# Nanobody substitutions against a YheU family protein

The target is a YheU family protein from Cellvibrionaceae.

Target sequence: MIIPYKQLSSDALQGLIEEFITREGTDYGEEEIPLSVKVEQIKQLLKRQEIVVVFDTTSESVSILPRRDAALLEQDNDAGRGGD

Starting nanobody, numbered sequentially along the chain: QVQLVESGGGLVQAGGSLRLSCAASGIIDSISDMGWYRQAPGKERELVAGIYISDGDTYYADSVKGRFTISRDNAKNTVYLQMNSLKPEDTAVYYCAALDVSGSLRYYWGQGTQVTVSS

Co-folded model of the target and the binder:
Amino acid sequence: MIIPYKQLSSDALQGLIEEFITREGTDYGEEEIPLSVKVEQIKQLLKRQEIVVVFDTTSESVSILPRRDAALLEQDNDAGRGGD
Amino acid sequence: QVQLVESGGGLVQAGGSLRLSCAASGIIDSISDMGWYRQAPGKERELVAGIYISDGDTYYADSVKGRFTISRDNAKNTVYLQMNSLKPEDTAVYYCAALDVSGSLRYYWGQGTQVTVSS
Repeated sequence: MIIPYKQLSSDALQGLIEEFITREGTDYGEEEIPLSVKVEQIKQLLKRQEIVVVFDTTSESVSILPRRDAALLEQDNDAGRGGD
Repeated sequence: QVQLVESGGGLVQAGGSLRLSCAASGIIDSISDMGWYRQAPGKERELVAGIYISDGDTYYADSVKGRFTISRDNAKNTVYLQMNSLKPEDTAVYYCAALDVSGSLRYYWGQGTQVTVSS
């Protein structure tokens, strides 16, 4: 389920963004970009709806995904319900 | 999986102009935006300008607004930075970057090109 990122508290949103930034450890010590710059980049992508916050009601977990991937998940859920 | 090659740096007098180019190759389907960052000796790398791949919308650091223009040639996967009214404080190594958010936030970097602005 896609949820508006503005419904999250500031602390919850910050923590989710920081988890997304560090999820893979993608910078191997050569990048010197401050965390605050990375956080702002992610906030702009959320504002643009290029990435979205998704709540999985089954696992009760929250994550950030590209909108295209989240939209595919919503279509699968709607198709399961609508197929009745 | 993305390779970036910058060009166009050099020495220029204050008030002058310079145009940087960044050619992208490899798998670019998941890139959200491309842009330019710069780093002077002893300072952190900072955002200069960027362009979103999906719609071509642009963004700029406050320090360069009105002087720098980012643009993209979609046919060549090339991003340009036109730098006008250059100041000595613009002196830095300029890095092209591509942002991938398909799994987590990942930056791809070029090797950098030196821009030196003399007074």

Every structure and binding effect here is a computational prediction, and none has been measured.

## V101Y + Y107S

In the binder's CDR3, Val101 rests against target Leu45 and Ile51, and Tyr107 against target Lys38. Placed in the starting template, the pair shifts predicted binding very unfavorably. The candidate has no reliable modelled pose, so crowding at 101 and loss of the ring at 107 remain guesses. The template stays.

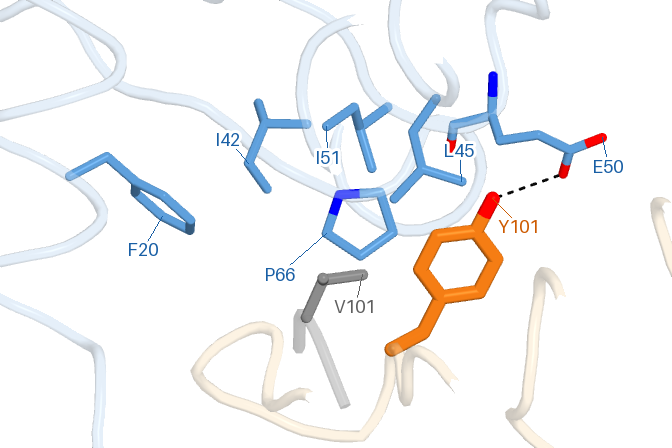
V101Y near target Phe20, Leu45 and Ile51, with the old side chain gray, the new one orange and target residues blue. In every panel, a dashed line is a polar contact in that particular model; the discussion ignores those that don't recur across predictions.

## D33A

Asp33 in CDR1 only grazes target Gln41 and Leu45. If D33A is tested, it should come out about level with the template. Alanine makes no consistent contact, and the hydrogen bond from framework Tyr37 to target Gln41 disappears. The aspartate seems to contribute little, and the substitution is not kept.

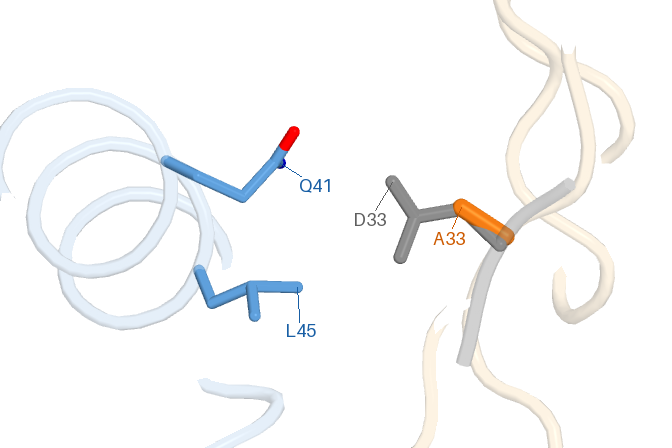
D33A beside target Gln41 and Leu45.

## S104G

Ser104 in CDR3 lies against target Glu24. Should S104G be adopted, the target is predicted to be held more tightly, and this candidate becomes the template.

Glycine itself just brushes target Phe20 and Arg23, but its neighbors gain. Binder Leu105 now contacts target Phe20 and forms a backbone-to-backbone hydrogen bond with it, while binder Tyr107 hydrogen-bonds to target Gln41. Binder Val101 loses target Leu45. Glycine's small size and backbone freedom probably let the loop settle against the helix carrying Phe20.

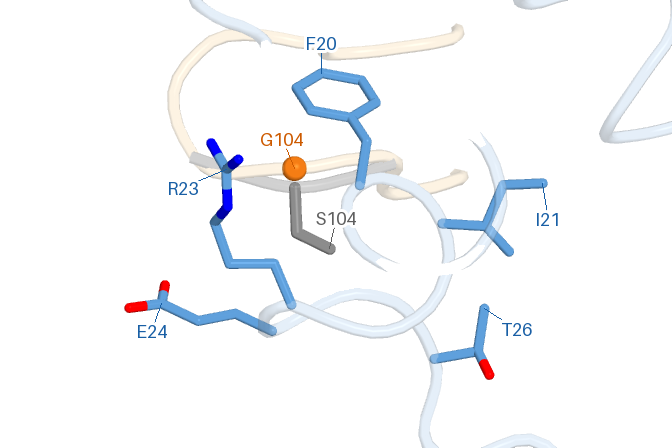
S104G with target Phe20, Arg23 and Glu24.

## Y107D

Binder Tyr107 now touches target Ile33 and Lys38 and hydrogen-bonds to Gln41. Y107D moves predicted binding sharply the wrong way and is dropped. Aspartate forms a salt bridge with Lys38 but gives up the packing and the hydrogen bond. An exposed charge pair apparently cannot replace a ring that covers nonpolar surface, including the lysine's long stem.

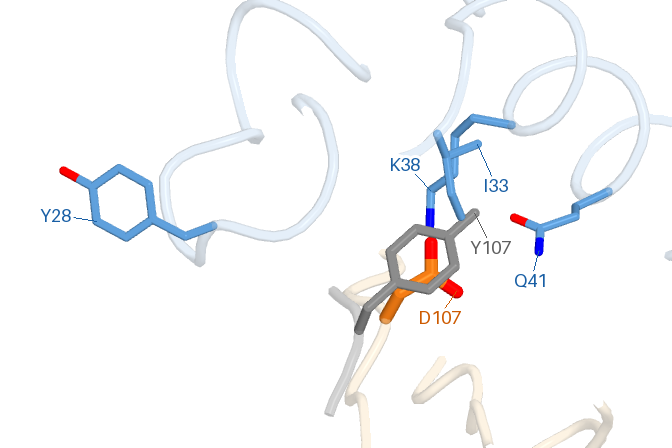
Y107D among target Ile33, Lys38 and Gln41.

## G104I

Binder Gly104 has only faint contact with target Phe20 and Arg23. With G104I, the candidate is expected to fall behind the template. Isoleucine reaches target Glu24, but target Phe20 loses both its contact with binder Val101 and its backbone bond to binder Leu105. The branched side chain likely unseats the loop, so glycine stays.

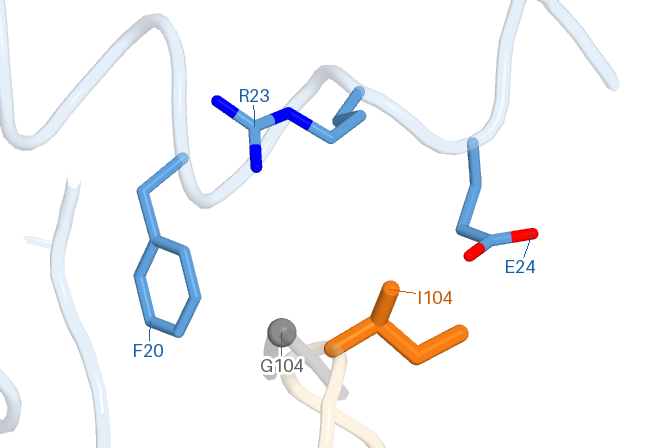
G104I near target Phe20, Arg23 and Glu24.

## G104Y

Here the same lightly touching glycine becomes an aromatic residue. The target is predicted to be held more weakly, and the template stands. Tyrosine lies against target Arg23, normally a reasonable partner for a ring. The contacts do not explain the decline, though it fits a loop that prefers glycine's flexibility.

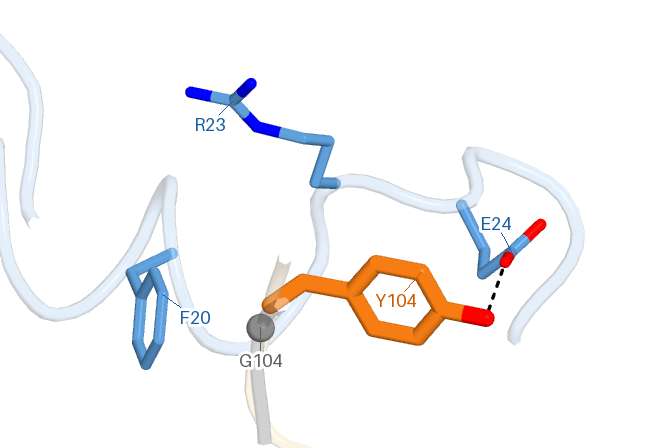
G104Y near target Phe20, Arg23 and Glu24.

## D33Q + L105A

Binder Asp33 skims target Leu45. Binder Leu105 contacts target Phe20, Ile21, Lys38 and Ile42, besides making its backbone bond to Phe20. Together, the substitutions shift predicted binding favorably, and both enter the template.

Gln33 stays peripheral, near target Gln41 and Leu45. Ala105 keeps the backbone bond and the Phe20 and Ile21 contacts while letting go of Lys38 and Ile42. A smaller residue may seat the loop more comfortably, but removing the charge at 33 could also help, and neither substitution is tried alone.

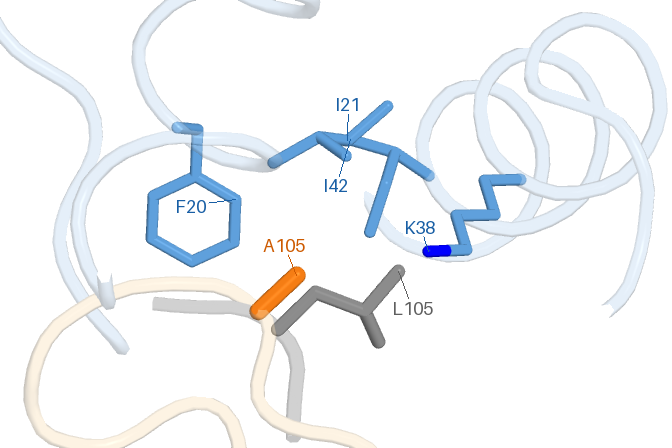
L105A with target Phe20, Ile21, Lys38 and Ile42.

## Y52Q + L99S

Tyr52 in CDR2 leans on target Leu45 and Arg48, while Leu99 in CDR3 lightly meets target Ile42 and Leu45. This candidate should finish far behind the template in predicted binding, and it is discarded. No dependable pose emerges. Both substitutions remove nonpolar surface near Leu45, a plausible cause that cannot be assigned to either one.

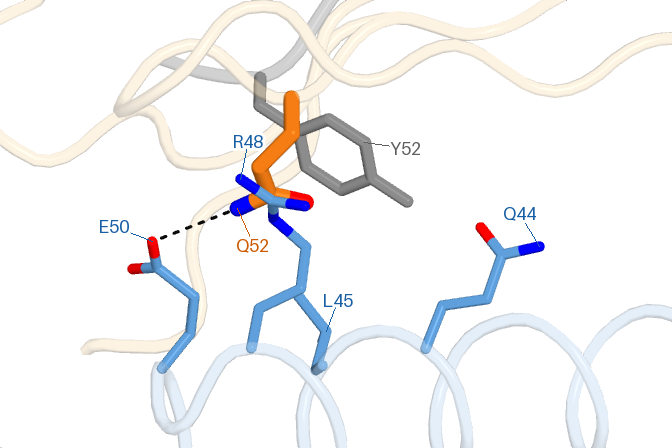
Y52Q facing target Gln44, Leu45 and Arg48.

## G104I + A105L

Binder Gly104 grazes target Phe20, Arg23 and Glu24, and binder Ala105 touches Phe20 and Ile21 while bonding to the Phe20 backbone. Should both be enlarged, the modelled hold on the target is much weaker, so neither change is kept.

Ile104 meets target Glu24 and Leu105 adds target Ile42, but the backbone bond goes, as does binder Val101's contact with Phe20. G104I alone causes the same losses, which suggests the loop is again displaced.

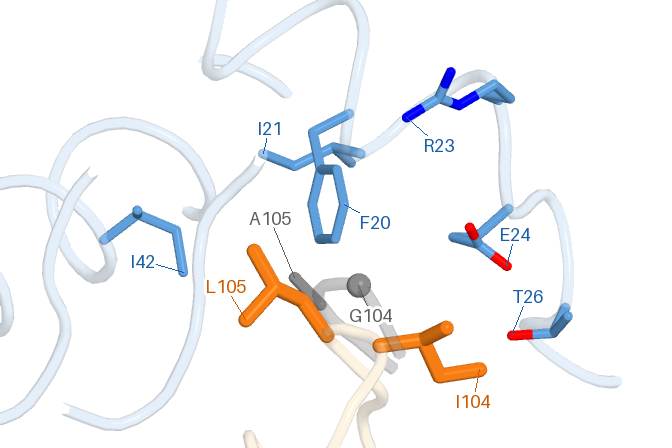
G104I + A105L with target Phe20, Ile21, Glu24 and Ile42.

## D55E + G104F

Asp55 in CDR2 forms a salt bridge with target Arg48, and binder Gly104 sits loosely by target Phe20, Arg23 and Glu24. In the template, this pair causes a large predicted loss of binding and is rejected. The model cannot place the binder with confidence. Phenylalanine fits the pattern of poorly tolerated bulk at 104, but the longer acid at 55 may contribute too.

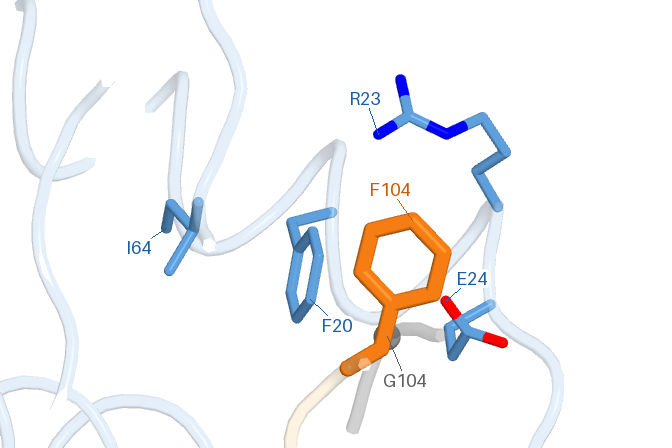
G104F near target Phe20, Arg23 and Glu24.

## S32D + V101L

Ser32 in CDR1 contacts target Leu45, and binder Val101 sits against target Phe20 and Ile51. If tested, the pair is expected to trail the template, which is retained.

Asp32 leaves Leu45 and only skims target Arg68. Leu101 keeps Phe20 but trades Ile51 for Leu45, and binder Ser54 loses its hydrogen bond to target Arg48. Either a charge beside the hydrophobic patch or the longer side chain at 101 could be responsible.

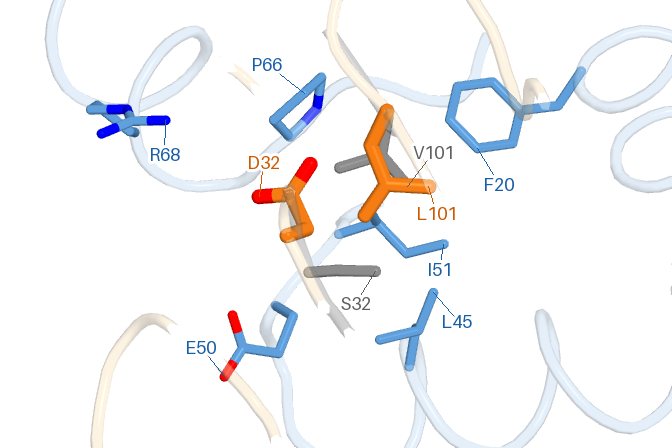
S32D + V101L with target Phe20, Leu45, Ile51 and Arg68.

## A105Y

Binder Ala105 nestles against target Phe20 and Ile21, with its backbone bonded to Phe20. Should A105Y be adopted, the predicted grip weakens, so alanine stays.

Tyrosine adds target Lys38 and Ile42 and a hydrogen bond to Gln41, and binder Val101 regains target Leu45. However, the backbone bond is lost, and binder Tyr107 comes off Lys38. The ring probably earns its extra contacts by pushing the loop out of position.

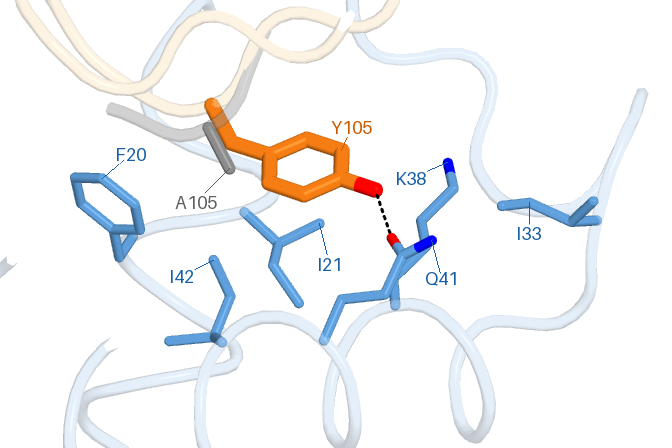
A105Y among target Phe20, Ile21, Lys38, Gln41 and Ile42.

## S32A + Q33T

In CDR1, Ser32 touches target Leu45, and Gln33 brushes target Gln41 and Leu45. These substitutions leave predicted binding about where it was and are not carried forward. Both new residues keep the old contacts, and binder Tyr59 gains a hydrogen bond to target Gln41 without evident benefit. This edge of the interface seems tolerant of small, neutral residues.

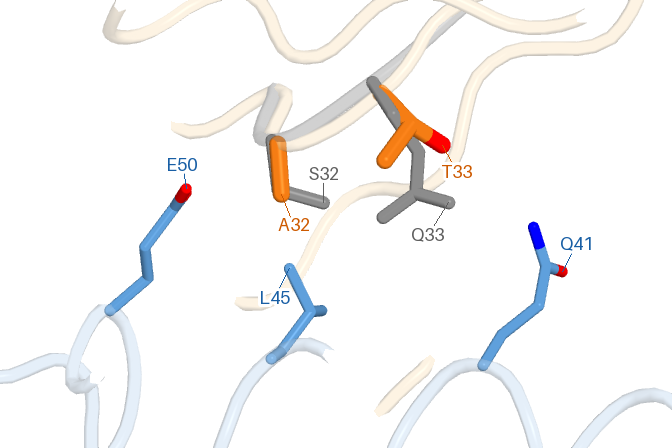
S32A + Q33T beside target Gln41, Leu45 and Glu50.

## Y52F + A105F

Binder Tyr52 covers target Leu45 and Arg48, while binder Ala105 holds target Phe20 and Ile21. The computed outcome puts this candidate far behind the template, and it is set aside.

Phe52 keeps its partners and adds target Gln44. Phe105 reaches target Ile42 but loses Ile21 and the backbone bond, and binder Val101 slips off Phe20. The resemblance to A105Y points toward bulk at 105, although the missing hydroxyl at 52 cannot be cleared.

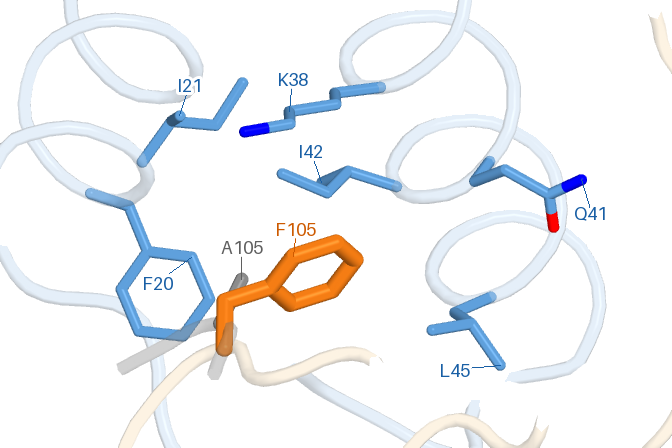
A105F with target Phe20, Ile21 and Ile42.

## Y52W + L99E

Binder Tyr52 lies across target Leu45 and Arg48, with binder Leu99 at the fringe of target Ile42 and Leu45. With both replaced, the target is predicted to be held far more weakly, and the template is unchanged. No trustworthy pose is found. A charge beside those nonpolar residues could be costly, but the larger ring may also interfere.

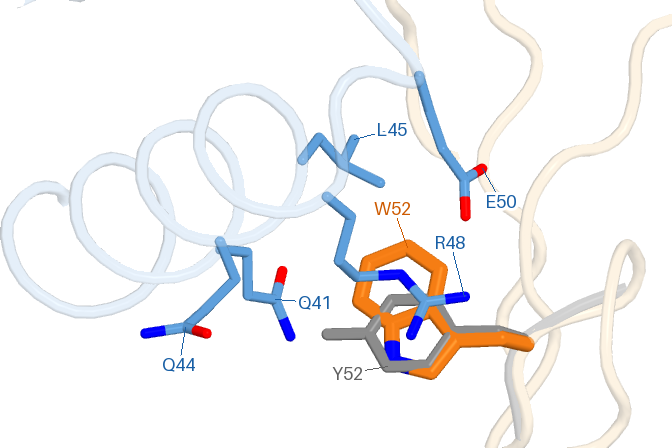
Y52W laid onto the earlier design's pose, near target Gln44, Leu45 and Arg48.

## Y52W + S54K

Alongside Tyr52 and its contacts with target Leu45 and Arg48, CDR2's Ser54 hydrogen-bonds to target Arg48 and Glu50. The pair shifts predicted binding unfavorably and is not kept.

Trp52 preserves the packing and adds target Gln44, and binder Tyr59 bonds to target Gln41. Lys54 loses the serine's hydrogen bonds and approaches target Arg67. Repulsion between those positive charges is a likely cost, though tryptophan's share is not isolated.

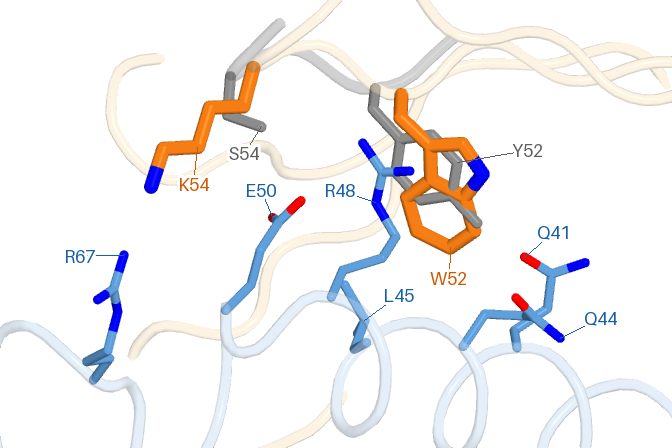
Y52W + S54K with target Leu45, Arg48, Glu50 and Arg67.

## What the target wants from a binder

The best design carries D33Q + S104G + L105A. Its predicted binding is far better than the start's, with moderate confidence in the modelled interface.

Final sequence: QVQLVESGGGLVQAGGSLRLSCAASGIIDSISQMGWYRQAPGKERELVAGIYISDGDTYYADSVKGRFTISRDNAKNTVYLQMNSLKPEDTAVYYCAALDVSGGARYYWGQGTQVTVSS

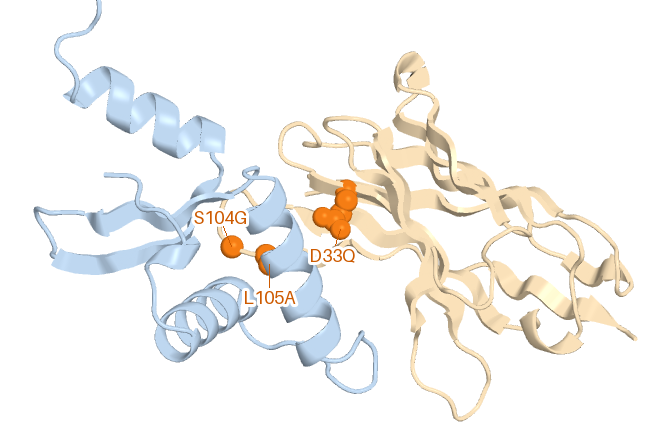
The final complex, with the target pale blue, the binder pale orange and side chains that differ from the start as orange spheres.

The predictions favor a compact CDR3 against target Phe20 and Ile21: glycine at 104, and alanine at 105 with its backbone bonded to Phe20. Val101 supplies a modest hydrophobic side chain for target Phe20 and Ile51. Position 107 favors tyrosine over an acid, covering target Ile33 and Lys38 and bonding to Gln41. Framework Tyr37, Arg45 and Trp109 also surround target Ile33, though they are never varied.

In CDR2, the favored design presents Tyr52 to target Leu45 and Arg48, Ser54 for hydrogen bonds to Arg48 and Glu50, and Asp55 and Asp57 for salt bridges with Arg48. Binder position 33 appears permissive.

The clearest things to avoid are bulk at 104 or 105 and trading Tyr107 for a salt bridge. On evidence from paired substitutions only, the predictions also disfavor polar residues at 99, larger ones at 101, an acid at 32 and a positive charge at 54.